A tryptophan on a loop is the most distinctive residue of this site on a bacterial PD(D/E)XK endonuclease domain-containing protein. The binder is a nanobody, numbered sequentially along its chain, as is the target. All structures and binding effects described here are computed, and none has been measured.

Target sequence: MAETKRKGDIGEAMIMADILRRGYKIAIPWGEDWSFDLIAYRKNVFERVQCKYIKSDGRALHIPCRSINNWSIRKYTKNDIDWLVAYDKTTNCCYYISSDILGSGMSSITLRFKKSKNNQYKNIRWAEDFKEF

Starting nanobody sequence: EVQLVESGGGVVQPGGSLRLSCVASRIDIDDNMMAWYRQTPGNQRDWLATIKDETKTKYADSVKGRFTVSRDNAKNTVYLQMNSLRPEDTALYYCRDEILDYWGQGTLVTVSS

A model of the two together, with the target as the first chain:
Amino acid sequence: MAETKRKGDIGEAMIMADILRRGYKIAIPWGEDWSFDLIAYRKNVFERVQCKYIKSDGRALHIPCRSINNWSIRKYTKNDIDWLVAYDKTTNCCYYISSDILGSGMSSITLRFKKSKNNQYKNIRWAEDFKEF
Amino acid sequence: EVQLVESGGGVVQPGGSLRLSCVASRIDIDDNMMAWYRQTPGNQRDWLATIKDETKTKYADSVKGRFTVSRDNAKNTVYLQMNSLRPEDTALYYCRDEILDYWGQGTLVTVSS
Repeated sequence: MAETKRKGDIGEAMIMADILRRGYKIAIPWGEDWSFDLIAYRKNVFERVQCKYIKSDGRALHIPCRSINNWSIRKYTKNDIDWLVAYDKTTNCCYYISSDILGSGMSSITLRFKKSKNNQYKNIRWAEDFKEF
Repeated sequence: EVQLVESGGGVVQPGGSLRLSCVASRIDIDDNMMAWYRQTPGNQRDWLATIKDETKTKYADSVKGRFTVSRDNAKNTVYLQMNSLRPEDTALYYCRDEILDYWGQGTLVTVSS
């Protein structure tokens, strides 16, 4: 069935709506073979946005930082996109990850909603810090 | 703490069958590309099978026709049905979420007389 496509379409629609609510413009690339889903125009700059639909467990959001083309897998880098944006069904929020964070490539990134039992380490990425665009 | 937990491994005679299970926790594997790998001591992990969705699968030539990968999204579980097992199939078998790049700890399959 088309459930995967429907979820993807929902993710893109929610992210487009969120960007529009912030007062920015959206452009949709025509055709296939683009490494991103949409273009945001903000502060006189066109930015390439890759969209992800995720259903988190409410404790942490695990965002894939890779694309699948047929059976091949490639990591996103700043050469491919400017922003990786995840719509999380569970929190009904969009989370904006700058491609600067991805560096030369990451498999995934984890944003936490809740403290872990061993909250002694300082390199935690909190989801609340990724709501700004 | 994302976990993929494989089970169903054991000792079986040549020609026998086993079904492996991989249960995911803390992530929803619905629509994720999931795969099975195996590893013998001193060697790299060998890819065996991938499932993109309920109907789209791909297999390594060495297991095609003998192994079947499937999923039950309601149980957050991926399966590997292994038939016509051979001594060469003896290995530690791993489940992988290809989207998020998480691995299980593995389950041991031994095929011996």

In the starting model, target Trp71 is surrounded by binder Met33, Thr50, Lys52 and Lys58. The nanobody's CDR3 loop lies along target His62, Pro64, Arg66 and Ile68, while CDR1 forms salt bridges with target Lys7 and Asp57. Each design is built on the incumbent, the best design so far, and compared with it.

R26L+T57A lowers predicted affinity. In CDR1, Arg26 forms a salt bridge with target Asp57, despite lying near the like-charged target Arg59. Leucine still touches the aspartate but cannot pair with its charge. Binder position 57, in CDR2, only grazes target Trp71 as either threonine or alanine, so the lost salt bridge is the likelier cause.

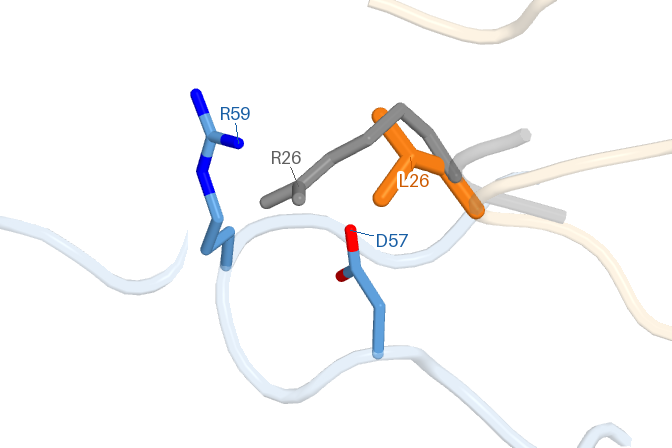
R26L beside target Asp57 and Arg59, with the old side chain in gray, the new one in orange and target residues in blue. Throughout, dashed lines are the polar contacts of just the one model drawn; the text counts only contacts that most of the models share.

D28E+D101T scores below the incumbent. Glu28 in CDR1 reaches target Lys55 and pairs with target Lys7, while binder Asp31 loses its own bridge to Lys7. In CDR3, Thr101 stays against target Arg66 and Ser107 but gives up the aspartate's salt bridge to the former and hydrogen bond to the latter. Exchanging partners at Lys7 probably does not compensate for those losses.

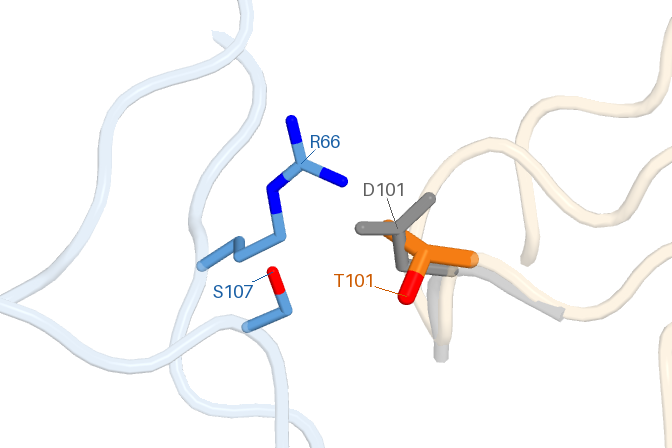
D101T with target Arg66 and Ser107.

R26Y+Y102R is a poorer predicted binder. Tyr26 rests against target Asp57 without a salt bridge, and Arg102 in CDR3 lacks the tyrosine's hydrogen bond to target His62. The disturbance spreads: binder Ile27 leaves His62, Leu100 loses its backbone hydrogen bond to target Ser108, and Asp101 no longer pairs with target Arg66. Either mutation could be responsible.

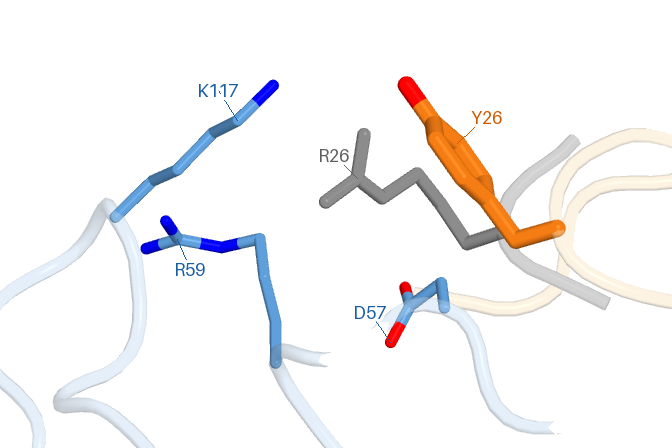
R26Y with target Asp57, Arg59 and Lys117.

D28E+K52R+L100Y leaves predicted affinity about the same. Glu28 again replaces binder Asp31 as a partner for target Lys7. Arg52 in CDR2 adds hydrogen bonding to target Asn70, and Tyr100 in CDR3 trades a backbone hydrogen bond to target Ser108 for one to the backbone of target His62. These rearrangements bring no net gain, and the starting design remains the incumbent.

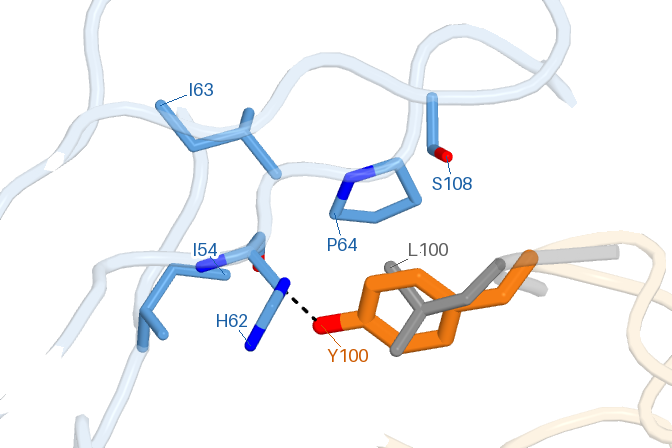
L100Y among target Ile54, His62, Ile63, Pro64 and Ser108.

D30Q+K58I is predicted to be severely damaging. The complex cannot be modelled reliably, so the new contacts are unknown. In the incumbent, binder Asp30 pairs with target Lys7 and binder Lys58 lies against target Trp71. Glutamine removes the charge needed for that pairing, and isoleucine replaces a long, flexible side chain with a branched one. Their separate costs are unresolved.

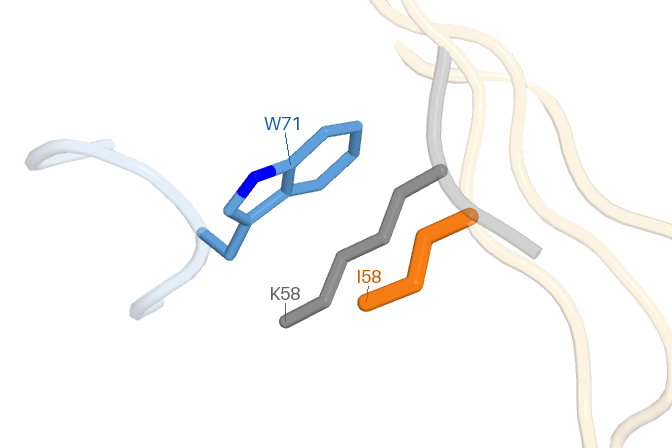
K58I next to target Trp71.

With D28N+D101G+Y102W, predicted affinity falls. Asn28 remains at the fringe of target Lys55. Trp102 leans on target His62 and moves its hydrogen bond to target Ser108. Gly101, having no side chain, abandons the bonds to target Arg66 and Ser107, which is the most evident loss among these changes.

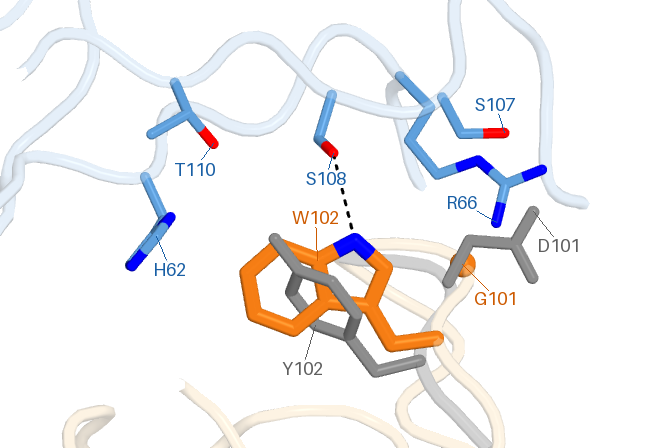
Y102W and D101G with target His62, Arg66, Ser107, Ser108 and Thr110.

L100Y alone ranks level with the incumbent. The larger ring keeps the leucine's contacts with target His62 and Pro64, extends to Ile63 and hydrogen bonds to the His62 backbone. The bond to target Ser108 disappears, as does the bridge between binder Asp31 and target Lys7. Gains and losses appear to cancel, and the mutation is not retained.

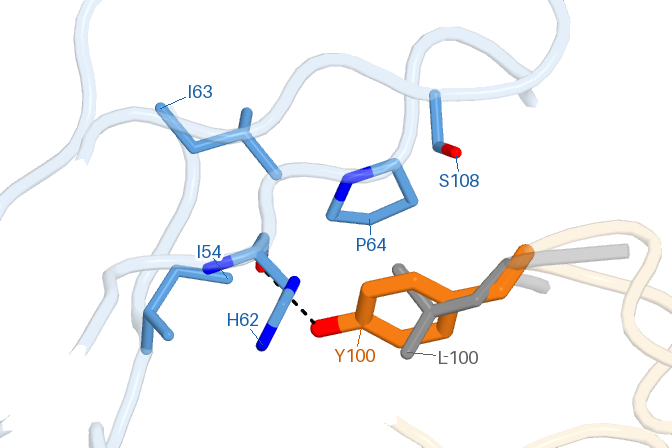
L100Y with target Ile54, His62, Ile63, Pro64 and Ser108.

K52R is predicted to be tolerated, with no clear benefit. Like lysine, arginine hydrogen bonds to the backbone of target Asn70 and lies along target Trp71. Its additional contact with Asn70 makes little difference, and the incumbent stands.

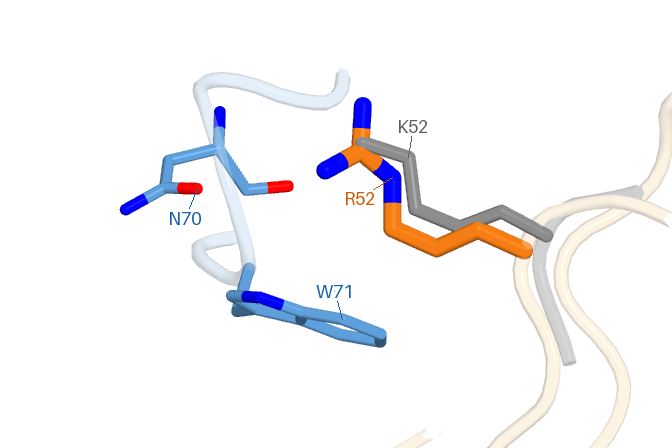
K52R beside target Asn70 and Trp71.

I99L raises predicted affinity and becomes the incumbent. Both side chains at this CDR3 position meet target Pro64 and Ile68, so the contacts do not explain the gain. Leucine branches one carbon farther from the backbone than isoleucine and may fit this nonpolar patch more comfortably.

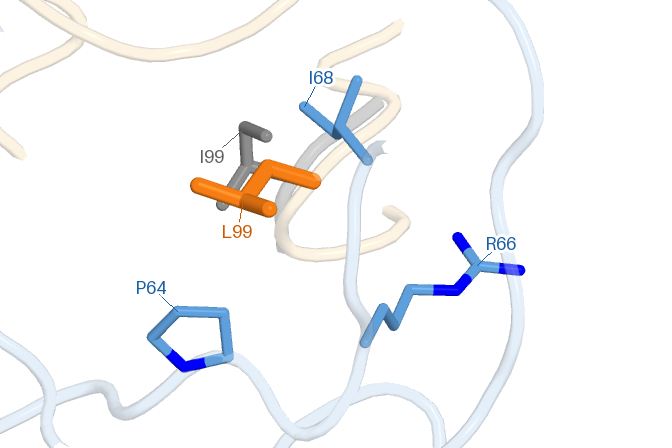
I99L with target Pro64, Arg66 and Ile68.

D28E+T50S scores above the incumbent, and both mutations are carried forward. Where Asp28 only skims target Lys55, the longer glutamate lies against it and forms a salt bridge. Ser50 in CDR2 preserves the contact with target Trp71, and binder Leu99 now also touches target Arg66. The new charge pair is a plausible source of the gain, although neither mutation is tested alone.

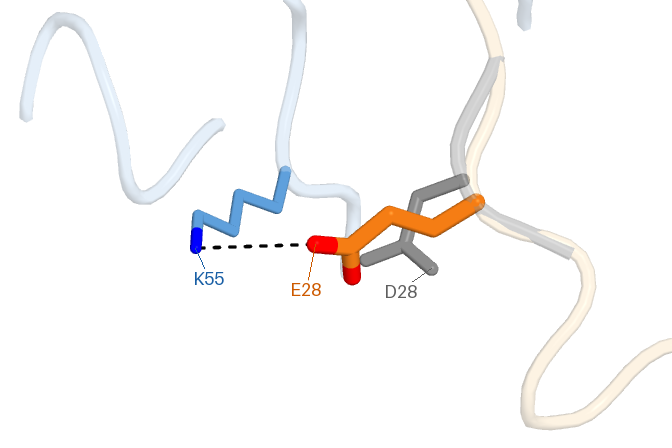
D28E next to target Lys55.

T57L+E98D+Y102R ranks far worse. Binder Leu57 remains marginal to target Trp71. In CDR3, Asp98 keeps the backbone hydrogen bond to target Arg66, but the shorter side chain loses contact with target Ile73. Arg102 again forfeits the bond to target His62, and binder Leu100 loses its bond to target Ser108. Binder Glu28 gains a bridge to target Lys7, apparently too little to offset the weakened CDR3 contacts.

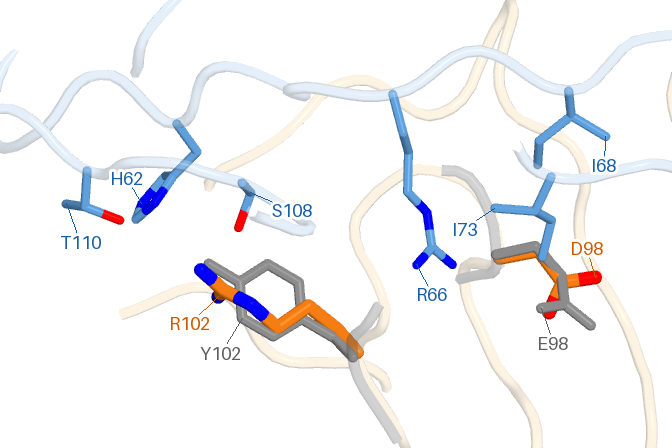
E98D and Y102R with target His62, Arg66, Ile68, Ile73, Ser108 and Thr110.

Predicted affinity falls steeply with K58I+D101N. Ile58 still touches target Trp71, but Asn101, similar to aspartate in shape and lacking its charge, retains only faint contact with target Arg66 and Ser107. Binder Asp31 also loses its bonds to target Thr4 and Lys7. The result is consistent with a need for negative charge at position 101, though K58I appears in the earlier D30Q+K58I decline too and may contribute.

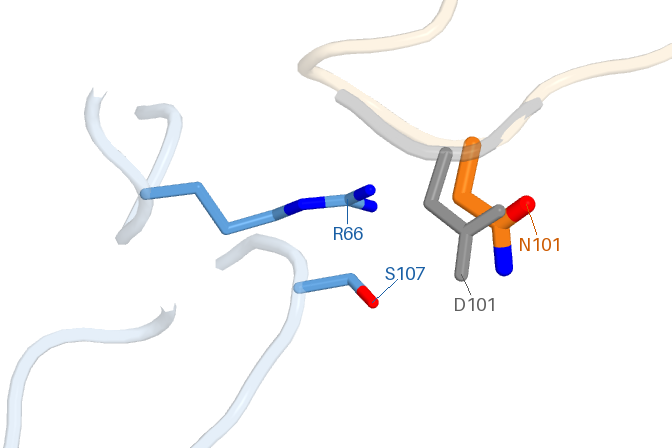
D101N with target Arg66 and Ser107.

D31N+L99E is a poorer predicted binder than the incumbent. Asn31 in CDR1 keeps the hydrogen bond to target Thr4 but loses the salt bridge to target Lys7. Glu99 places a carboxylate against the nonpolar target Pro64 and Ile68, and loses contact with Arg66 instead of pairing with it. Shielding that charge from water without a partner is probably costly.

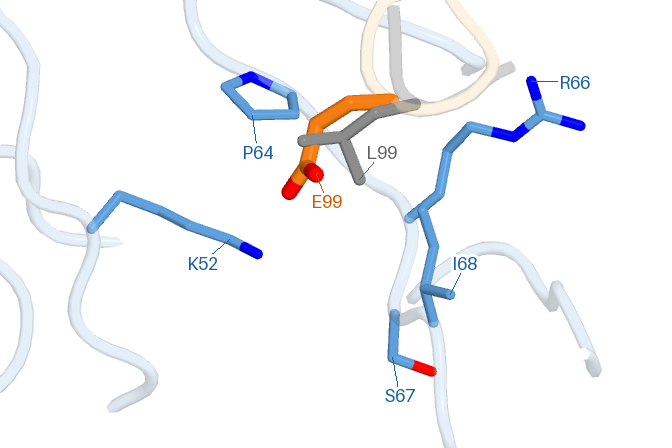
L99E among target Lys52, Pro64, Arg66, Ser67 and Ile68.

D31Q+E54D+L100Y is predicted to be advantageous, and all three mutations enter the incumbent. Gln31 gives up its bonds to target Thr4 and Lys7 but stays against Thr4 and hydrogen bonds to the backbone of target Tyr53, while binder Glu28 picks up Lys7. Asp54 in CDR2 makes firmer contact with target Met1. Tyr100 bonds to the backbone of target His62 and reaches Ile63, although binder Tyr102 loses its bond to His62. Since L100Y was neutral alone on the starting design, the gain may come from its companions or from the combination.

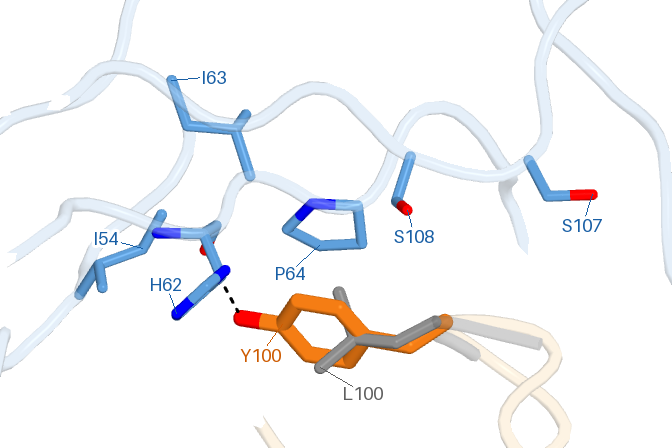
L100Y with target Ile54, His62, Ile63, Pro64, Ser107 and Ser108.

Y100W scores far below the incumbent. Tryptophan touches the same target residues, His62, Ile63 and Pro64, but the hydrogen bond to the His62 backbone is gone. Leucine also lacks that bond and matched tyrosine earlier, so its absence may not be the whole explanation. The bulkier indole probably fits this space poorly.

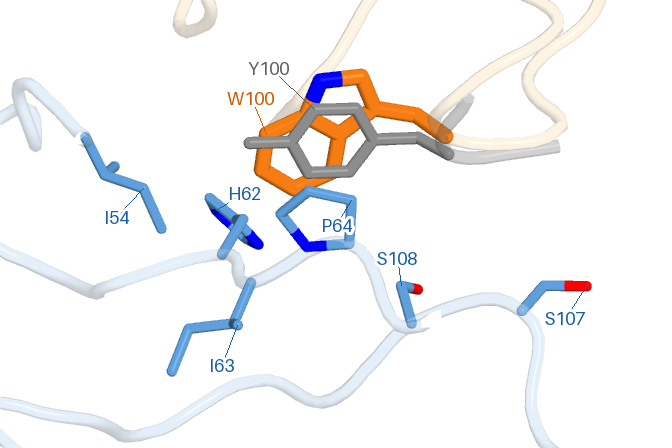
Y100W with target Ile54, His62, Ile63, Pro64, Ser107 and Ser108.

D53Y+T57P+L99K ranks much worse, and no trustworthy model of the complex emerges. In the incumbent, binder Asp53 touches target Thr4, and Leu99 covers target Pro64 and Ile68. Lysine would bring a positive charge to that nonpolar patch, close to target Arg66, while tyrosine adds bulk and proline could distort CDR2. Any of these could account for the result.

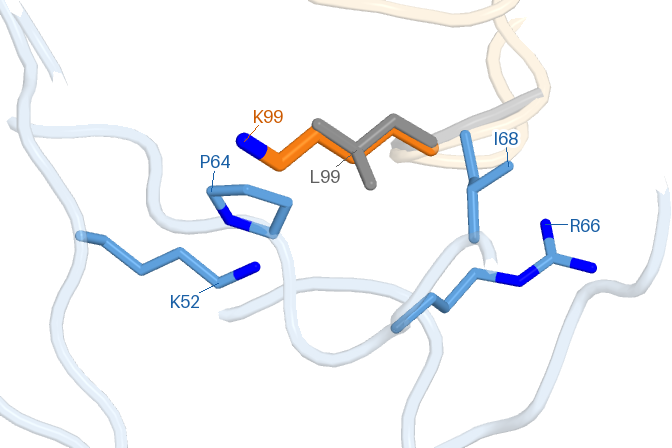
L99K, with the variant laid onto the earlier design's pose, beside target Lys52, Pro64, Arg66 and Ile68.

R26Y+D53W+T55N reduces predicted affinity. Tyr26 again sacrifices the salt bridge to target Asp57. In CDR2, Trp53 extends from target Thr4 to Ile68, but Asn55 loses the threonine's contact with target Met1. The added aromatic contact does not seem to repay these losses.

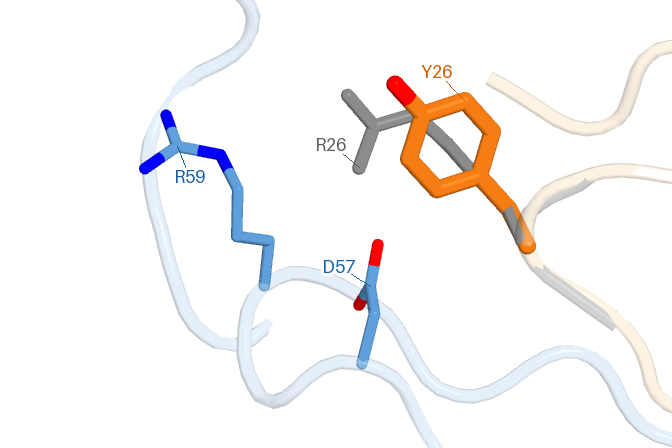
R26Y beside target Asp57 and Arg59.

K52M produces essentially no change in predicted affinity and is not adopted. Methionine drops the hydrogen bond to target Asn70, stays against Trp71 and gains contact with Ile68. Lysine, arginine and methionine all serve here, suggesting that a long side chain along the tryptophan matters more than charge.

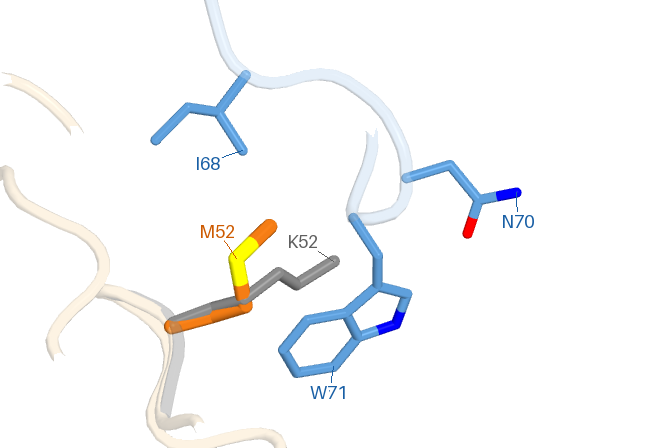
K52M with target Ile68, Asn70 and Trp71.

The best design overall carries D28E+D31Q+T50S+E54D+I99L+L100Y. It ranks far better than the starting nanobody, and its interface is predicted with confidence.

Final nanobody sequence: EVQLVESGGGVVQPGGSLRLSCVASRIEIDQNMMAWYRQTPGNQRDWLASIKDDTKTKYADSVKGRFTVSRDNAKNTVYLQMNSLRPEDTALYYCRDELYDYWGQGTLVTVSS

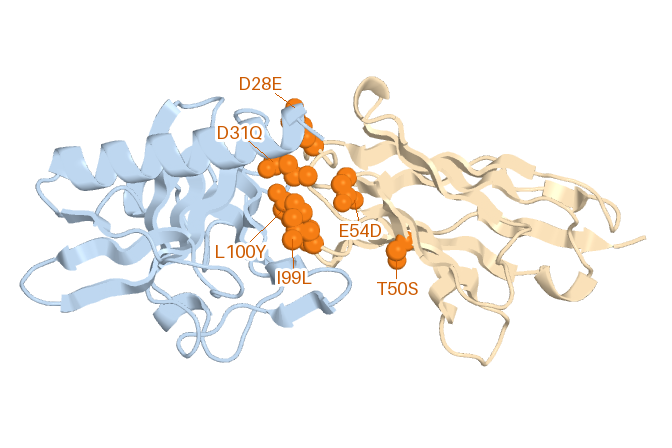
The whole final complex, with the target in pale blue, the binder in pale orange and side chains that differ from the start as orange spheres.

For this target, the predictions favor a closely fitted CDR3 flanked by complementary charges. Binder position 99 does best with leucine over target Pro64 and Ile68, and designs placing a charge there fare worse. Position 100 accommodates leucine or tyrosine beside target His62, but tryptophan should be avoided. Asp101 pairs with target Arg66 and bonds to Ser107, and every design replacing it ranks lower. Glu98 and Tyr102 are also worth retaining, although all three positions were only changed alongside other mutations.

In CDR1, the predictions favor Arg26 opposite target Asp57, and the acidic Glu28 and Asp30 facing target Lys7, with Glu28 also reaching Lys55. In that setting, position 31 can give up its charge for a glutamine that bonds to the backbone of target Tyr53. Around target Trp71, the favored design uses binder Met33, a small residue at position 50, a long side chain at position 52 and lysine at position 58, where isoleucine is best avoided. Across the site, the predicted gains come with modest changes in reach and shape, while added bulk or extra contacts alone do not ensure improvement.